The starting design is a helical minibinder of 63 residues, modelled against phytanoyl-CoA dioxygenase.

Target sequence: MRARLADRGYARWDGRLDAAACDALADLFGHLPPDQPGLRIDPTRCAALAAYRAIAPTLIDLLGPRARPVRALLFDKRDGANWALGWHQDRTVEVAEWIDVPGFGPWTRKQDRLHVAPPIAVLTAMVTVRLHLDPVGPDNGPLHVAPGSHRLGVIAEAAIDAVVERCGSAVCLAEAGDIWFYATPILHGSARAASGRRRRVLQMDIAAADLPGGLRWAADAL

Starting design: FEEDYEFAKAMLKQVDSPEAKEKFEKLKKAYEKLKKNQTPETEKEFDKAYLEFNDLAIKELFF

The predicted pose of the binder on its target:
């Protein structure tokens, strides 16, 4: 895992979630309103999931003994709530309170949750995981990544297409219970799901370090 | 197309940026053209405007 993430910036977990772990994840989607693309969930509750316990040894090996979910998102692509995302980097973290710290900004609110763009060193110390509940073939909105782009720091919007052309792209196909790991700053995107298809994903951002300057992850204050 | 447009309206209620409002107005105009005369061209115009709106709105809401 470590060598693959360092080199390419993404890798599939060597295991697969069992049916009981998948069923527990599926229950989380029962709270997702039918007209919404996704839902923010309490990342501290994710740490108690059987699915999280299955990957926790790998996350501890990658990030250290304090590795924990600091943001958690459910996404459910389906008819009536279906989208694509163009190539981008995940550039924000969710924090408990606004404290001006050099290198942190701009500040935003997303669904009444406080977010800030951190220095790239914060993001490069993180891993993002995507837990798949549904099969993801070429036509069902797979994740695509630009391999190696996680090492390039902050990539300006105008440079993204050129970086993708240079790095190439890889498609992250999945079976139900598969988990994809990626370095949080990697360039990625996704297509729409096909008509009549569903794609449920739990996405978690994992960090071990504390934030500097008295800033706290929102998850540490819950 | 109607399901997509209804979803975009639901997304618009949750975003507050001038950019999202501008992209939604472009989508609304494309939808009205599509409803008036459904052709491959009006379908492509709608799909493009829809993807542009949702890309911005999803990023504002979650990322």
């Amino acid at each position: 895992m470590r060598a693959r993430l360092a080199d390419r910036g993404y890798a599939r977990w060597d295991g697969r979630l069992d049916a009981a772990a998948c069923d527990a994840l599926a229950d989380l989607f029962g709270h997702l309103p039918p007209d919404q693309p996704g839902l923010r969930i309490d990342p501290t509750r994710c740490a108690a999931l059987a699915a999280y316990r299955a990957i926790a040894p790998t996350l501890i090996d990658l990030l250290g003994p304090r590795a924990r979910p600091v943001r958690a998102l459910l996404f459910d692509k389906r008819d009536g709530a279906n989208w694509a995302l163009g190539w981008h980097q995940d550039r924000t973290v969710e924090v408990a309170e606004w404290i001006d710290v050099p290198g942190f900004g701009p500040w935003t609110r997303k669904q009444d949750r406080l977010h800030v763009a951190p220095p790239i060193a914060v993001l490069t110390a993180m891993v993002t995981v995507r837990l798949h509940l549904d099969p993801v073939g070429p036509d069902n909105g797979p994740l695509h990544v630009a391999p190696g782009s996680h090492r390039l720091g902050v990539i300006a919007e105008a440079a993204i297409d050129a970086v993708v052309e240079r790095c190439g792209s890889a498609v992250c196909l999945a079976e139900a219970g598969d988990i994809w790991f990626y370095a949080t700053p990697i360039l990625h995107g996704s297509a729409r799901a096909a008509s009549g298809r569903r794609r449920r994903v739990l996405q978690m951002d994992i960090a071990a370090a504390d934030l500097p300057g008295g800033l706290r992850w929102a998850a540490d204050a819950l | 197309f109607e399901e997509d447009y209804e979803f975009a309206k639901a997304m618009l209620k949750q975003v507050d940026s001038p950019e999202a409002k501008e992209k939604f107005e472009k989508l609304k105009k494309a939808y009205e053209k599509l409803k008036k005369n459904q052709t491959p061209e009006t379908e492509k115009e709608f799909d493009k405007a829809y993807l542009e709106f949702n890309d911005l709105a999803i990023k504002e809401l979650f990322f």

All structures and binding effects described here come from computation, and none is an experimental finding.

The binder meets the target through its first and third helices and its C-terminus. On helix 1, Phe7 rests against the target loops around Pro37 and Gly80, Asp4 forms a salt bridge with target Arg192, and Gln14 hydrogen bonds to target Gln36. Helix 3 follows the target loop from Asn82 to His88, with binder Tyr50 and Asp55 bonding to its backbone and Ile58 lying against target Pro37, Trp83 and Leu85. At the end of the chain, binder Phe62 and Phe63 cover Leu73 and Phe75 on the target's strands.

Each variant is compared with the parent sequence, meaning the best design up to that point.

## Variant 1: positions 3 and 63

The pair E3Y and F63L appears to impair predicted binding severely. In the parent, Glu3 only grazes the target, whereas Phe63 lies against target Leu73, Phe75 and Asp90 and makes a backbone hydrogen bond to Thr92. The variant cannot be placed reliably, so its contacts are unknown. Losing the terminal ring is the likelier cause, although Tyr3 may contribute.

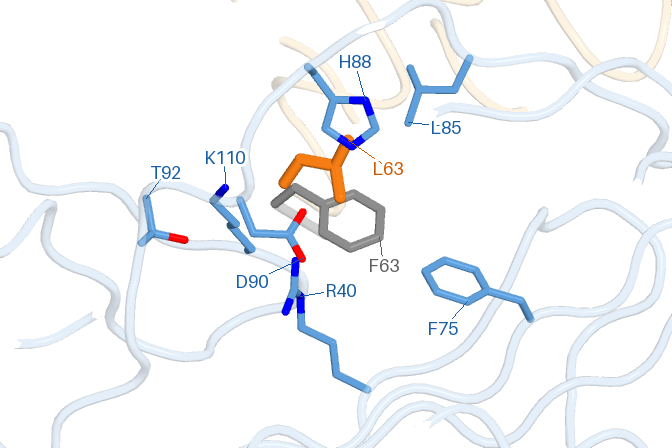
F63L near target Phe75, Asp90 and Thr92, with the old side chain in gray, the new one in orange and target residues in blue. These views use one predicted model apiece and draw its polar contacts as dashes; a bond that most other predictions lack is treated as absent in the text.

## Variant 2: positions 4, 51, 55 and 59

Our model suggests that D4N, L51Y, D55Y and K59F together greatly hinder recognition of the target, and it finds no dependable binding mode. Asn4 lacks the charge that pairs Asp4 with target Arg192. The other substitutions put bulky rings along helix 3, where the parent touches target Arg192, Gly86, Leu85 and His88. Crowding and the lost charge are both plausible explanations.

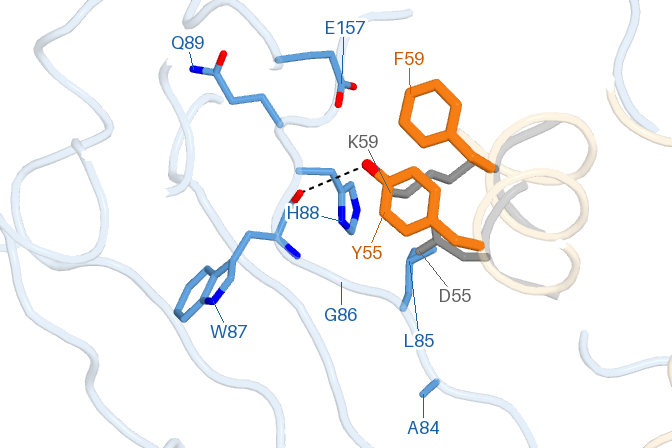
K59F and D55Y beside target Leu85, Gly86 and His88.

## Variant 3: positions 7 and 59

With F7R and K59E installed, the design is expected to be an inferior binder, and its placement becomes uncertain. Arg7 brings a flexible, charged group to the spot where Phe7 lies against target Pro37, Gly80 and Ala81. Glu59 reverses the charge next to target Leu85 and His88. Either could account for the decline.

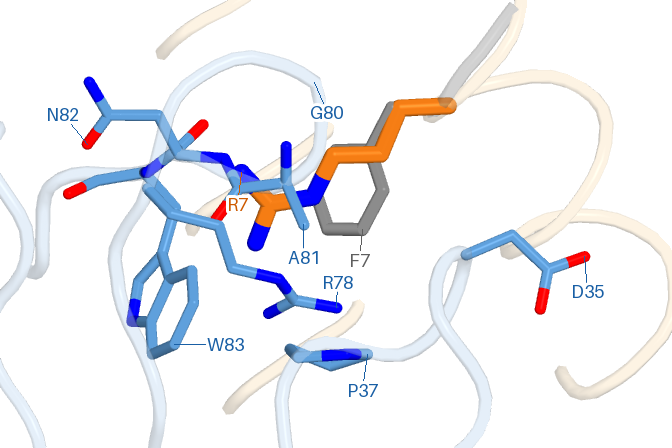
F7R near target Pro37, Gly80 and Ala81, with the variant overlaid on the earlier design's pose.

## Variant 4: position 7

F7Y, when placed in the parent sequence, shifts predicted binding unfavorably. The only addition is a hydroxyl, yet the model no longer settles on a pose. The site between the target's Pro37 and Gly80 loops may have neither room nor a hydrogen-bonding partner for that group.

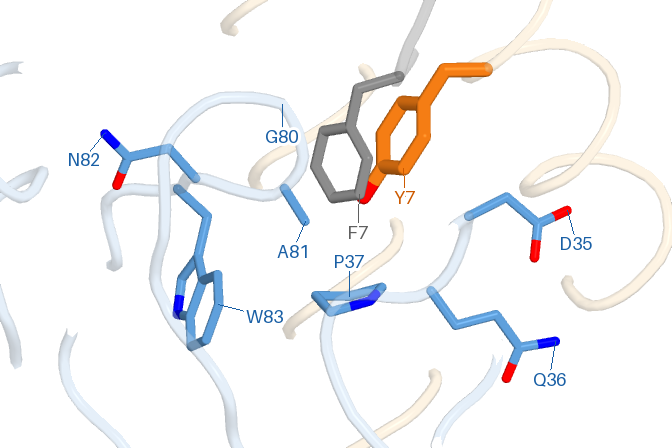
F7Y among target Asp35, Gln36, Pro37, Gly80 and Ala81.

## Variant 5: positions 10, 51, 61 and 62

The combination of A10L, L51V, L61V and F62L appears to weaken predicted binding sharply, leaving no trustworthy complex. Leu62 replaces a ring that spans target Pro37, Gly38, Leu73 and Phe75, while Leu10 adds bulk beside target Asp35. The valines shorten side chains on helix 3 and favor a helix less than leucine does. These effects cannot be separated.

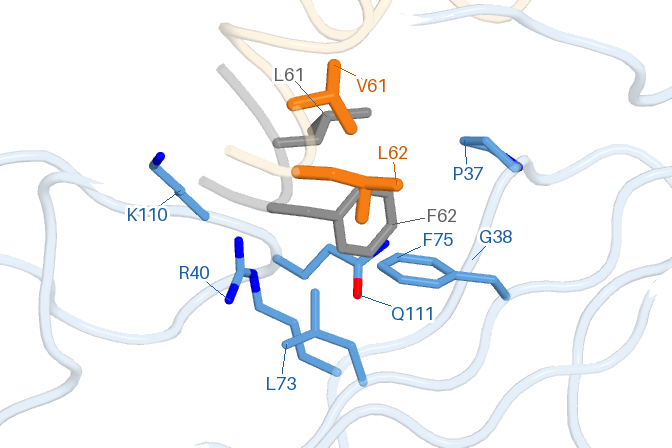
F62L and L61V near target Pro37, Arg40, Leu73 and Phe75.

## Variant 6: positions 55 and 61 to 63

Our model suggests that D55E, L61I, F62I and F63G jointly hinder recognition of the target. Glu55 loses the hydrogen bond to target Gly86. Ile61 keeps its backbone bond to target Arg40, while Ile62 loses its own but retains the nonpolar contacts. Gly63 bonds through its backbone to target Arg40 and Lys110, giving up the contacts with Leu73, Phe75, Asp90 and Thr92.

Helix 1 gains some contact, but binder Tyr50, Asn54 and Lys59 lose interactions with the target loop from Asn82 to Leu85. The new bonds seem to be poor compensation for a missing ring and a looser helix 3.

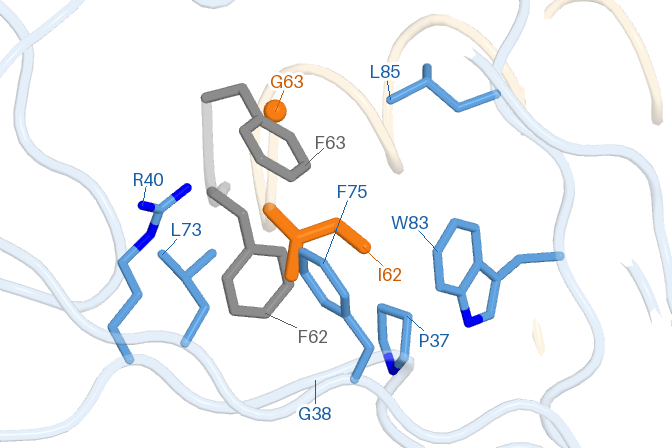
F62I and F63G near target Arg40, Leu73, Phe75 and Trp83.

## Variant 7: position 54

With N54T installed, the design is predicted to be a superior binder, and it becomes the parent sequence. The contacts do not explain the gain. Asn54 lies against target Trp83, whereas Thr54 only brushes Trp83 and Ala84, and binder Glu3 now approaches the like charge of target Asp79. A compact side chain may simply sit more easily against this loop.

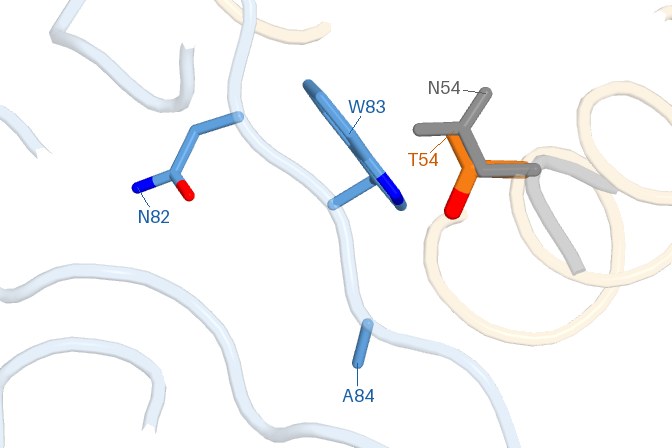
N54T beside target Asn82, Trp83 and Ala84.

## Variant 8: positions 50, 55, 58 and 63

Y50H, D55P, I58L and F63I, when placed in the parent sequence, shift predicted binding very unfavorably, with no reliable pose. Pro55 probably distorts helix 3 and cannot reproduce the Asp55 hydrogen bond to target Gly86. His50 may fall short of the target Asn82 backbone, and Ile63 removes the terminal ring. The result says little about the conservative I58L.

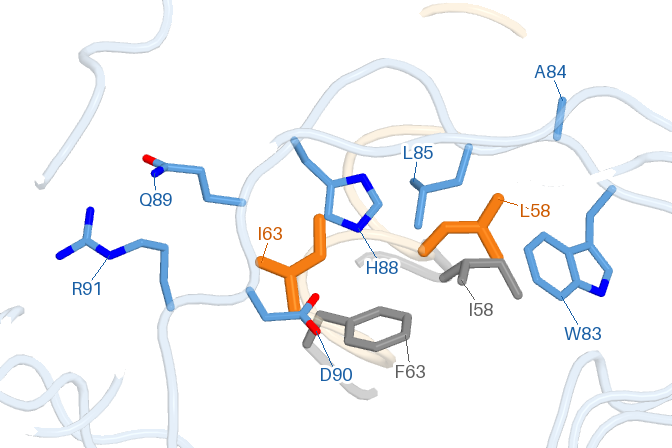
F63I and I58L near target Trp83, Leu85, His88 and Asp90.

## Variant 9: positions 51 and 55

The pair L51D and D55T appears to improve predicted binding, and both substitutions are carried forward. Where Leu51 merely leans on target Arg192, Asp51 forms a salt bridge with it and touches Ala84. Thr55 keeps the hydrogen bond to the target Gly86 backbone and adds close contact with Leu85 and Gly86.

Elsewhere, binder Asp47 also pairs with target Arg192, Thr54 settles against target Trp83, Phe7 reaches target Asn82, and Glu3 is no longer close to target Asp79. Better charge matching and a closer fit to the loop probably both help, though neither substitution is tested alone.

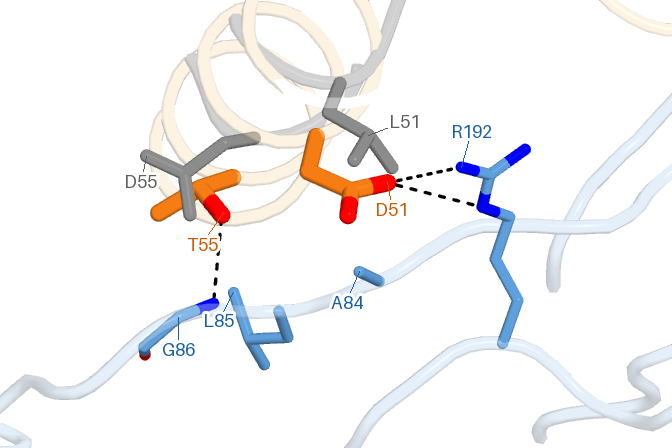
D55T and L51D with target Ala84, Leu85, Gly86 and Arg192.

## Variant 10: position 47

Our model suggests that D47N has little effect on recognition of the target, and Asp47 stays. The salt bridge to target Arg192 becomes a hydrogen bond. With binder Asp4 and Asp51 still available to that arginine, the charge at position 47 seems dispensable.

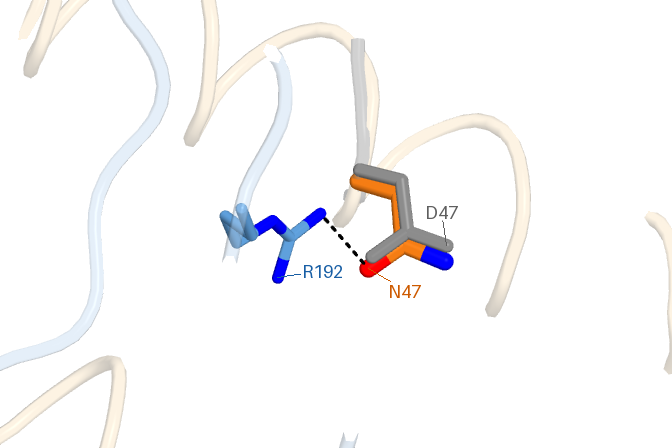
D47N next to target Arg192.

## Variant 11: positions 7, 60, 61 and 63

With F7L, E60P, L61K and F63S installed, the design is expected to be a far inferior binder, and its position on the target is unresolved. It gives up the Phe7 ring against target Pro37 and the Gly80 to Trp83 loop, along with the Phe63 ring over target Leu73 and Phe75. Pro60 may also disrupt the end of helix 3, and Lys61 puts positive charge near target Arg40.

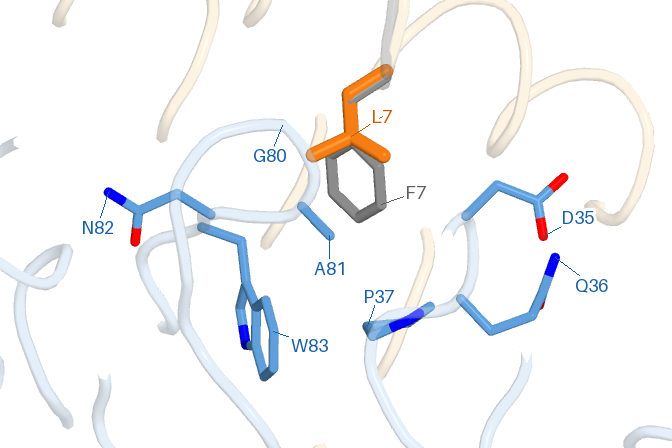
F7L near target Pro37, Gly80 and Trp83, with the variant overlaid on the earlier design's pose.

## Variant 12: positions 7, 59, 61 and 63

F7L, K59E, L61R and F63V, when placed in the parent sequence, push predicted binding far down, again without a credible pose. The same rings are lost. In this parent, Lys59 also forms a salt bridge with target Glu157, which Glu59 would be expected to repel, and Arg61 could likewise repel target Arg40. No single cause can be assigned.

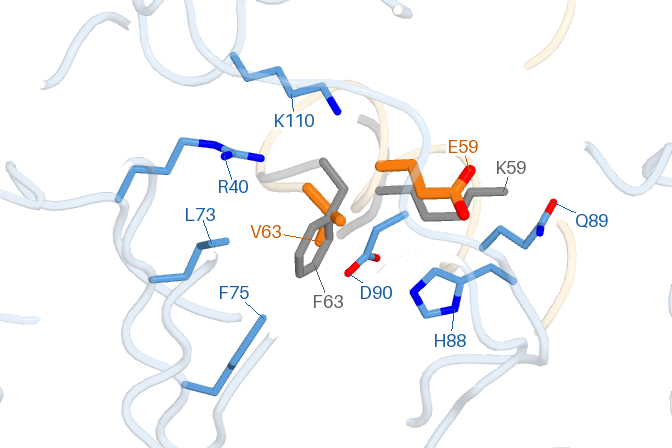
F63V and K59E near target Phe75, His88, Asp90 and Lys110.

## Variant 13: position 60

E60K appears to have essentially no effect on predicted binding, so Glu60 is retained. Both side chains only skim target Lys110, which probably explains why the charge matters so little. Binder Phe7 loses its contact with target Asn82 at no evident cost.

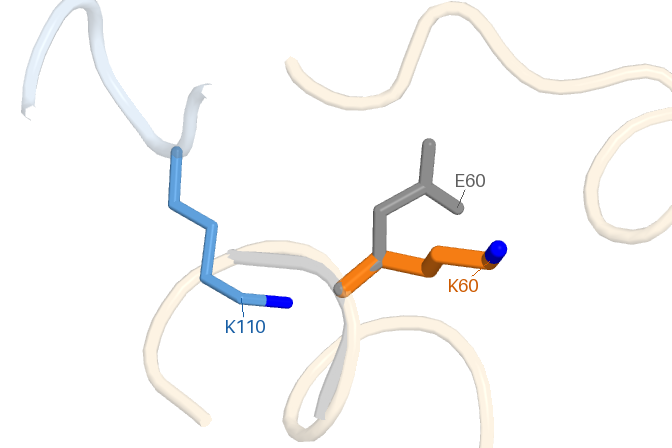
E60K beside target Lys110.

## Variant 14: positions 3, 19, 56 and 58

Our model suggests that E3I, E19K, L56V and I58M together enhance recognition of the target, and all four enter the parent sequence. Met58 keeps target Pro37 and Trp83 and exchanges Leu85 for Phe75, perhaps because its unbranched chain reaches further toward the strands. Ile3 makes only glancing contact but removes an acid near target Asp79. Lys19 and Val56 have no persistent target contact.

Meanwhile, binder Phe7 loses target Trp83 and binder Phe63 loses target Gln203. Met58 is a plausible source of the gain, but its share is not isolated.

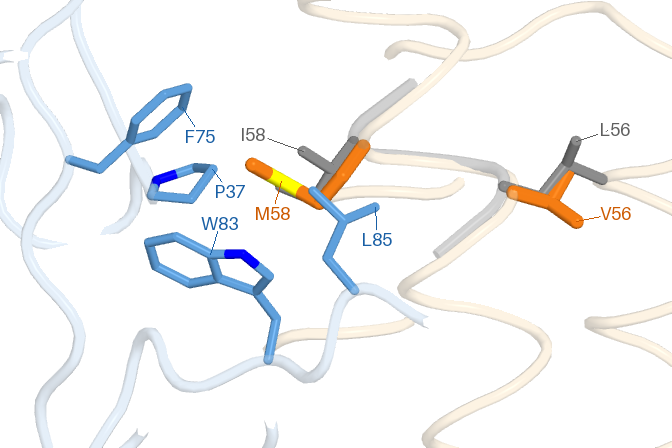
I58M and L56V, shown with target Pro37, Phe75, Trp83 and Leu85.

## Variant 15: positions 3 and 58

With I3M and M58L installed, the design is predicted to be a roughly equivalent binder, and the parent sequence stands. Leu58 touches the same target Pro37, Phe75 and Trp83 as Met58, suggesting that either can fill this site. Met3 sits closer against target Gly80, and binder Phe7 gains target Asp35 and Trp83, without a net benefit.

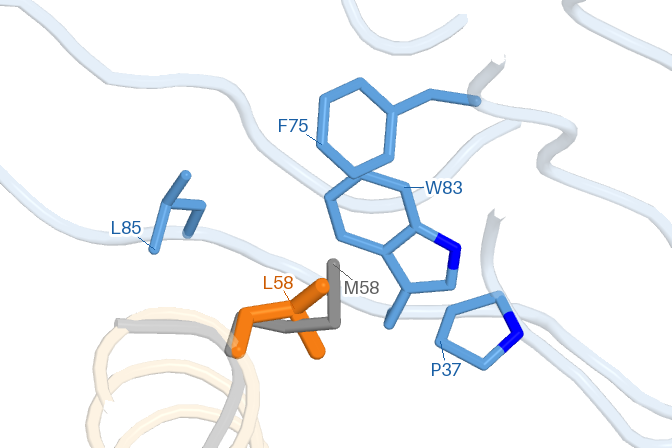
M58L among target Pro37, Phe75, Trp83 and Leu85.

## The resulting design

The best design is variant 14: FEIDYEFAKAMLKQVDSPKAKEKFEKLKKAYEKLKKNQTPETEKEFDKAYDEFTTVAMKELFF

It carries E3I, E19K, L51D, N54T, D55T, L56V and I58M. It is predicted to bind far better than the starting design, and its interface is modelled with confidence.

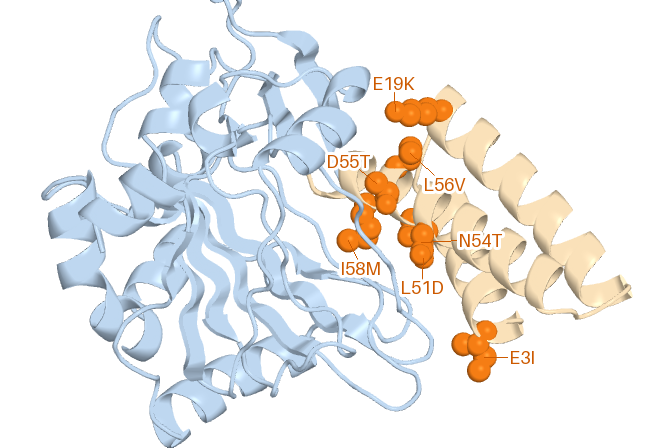
The whole final complex, with the target in pale blue, the binder in pale orange and side chains that differ from the start as orange spheres.

## What the target wants

The predictions favor a nonpolar core over target Pro37, Leu73, Phe75 and Trp83, supplied by methionine or leucine at binder position 58 and phenylalanine at 62 and 63. They also favor phenylalanine at binder position 7, where even tyrosine fares worse. Every variant that replaces one of these rings declines, although those at 62 and 63 are only changed alongside other positions.

Along the target loop from Asn82 to Gly86, the favored arrangement is Tyr50 with compact threonines at 54 and 55, all hydrogen bonding to the target backbone. Target Arg192 suits acidic partners at binder positions 4 and 51, while 47 can be neutral. Binder Lys59 complements target Glu157, Gln14 bonds to target Gln36, and the backbone of binder residues 61 to 63 engages target Arg40 and Thr92. Positions 3 and 60 seem more permissive.

On the weaker evidence of combined substitutions, the predictions argue against proline in helix 3, bulky rings at 51, 55 and 59, an acid at 59, and positive charge at 7 or 61.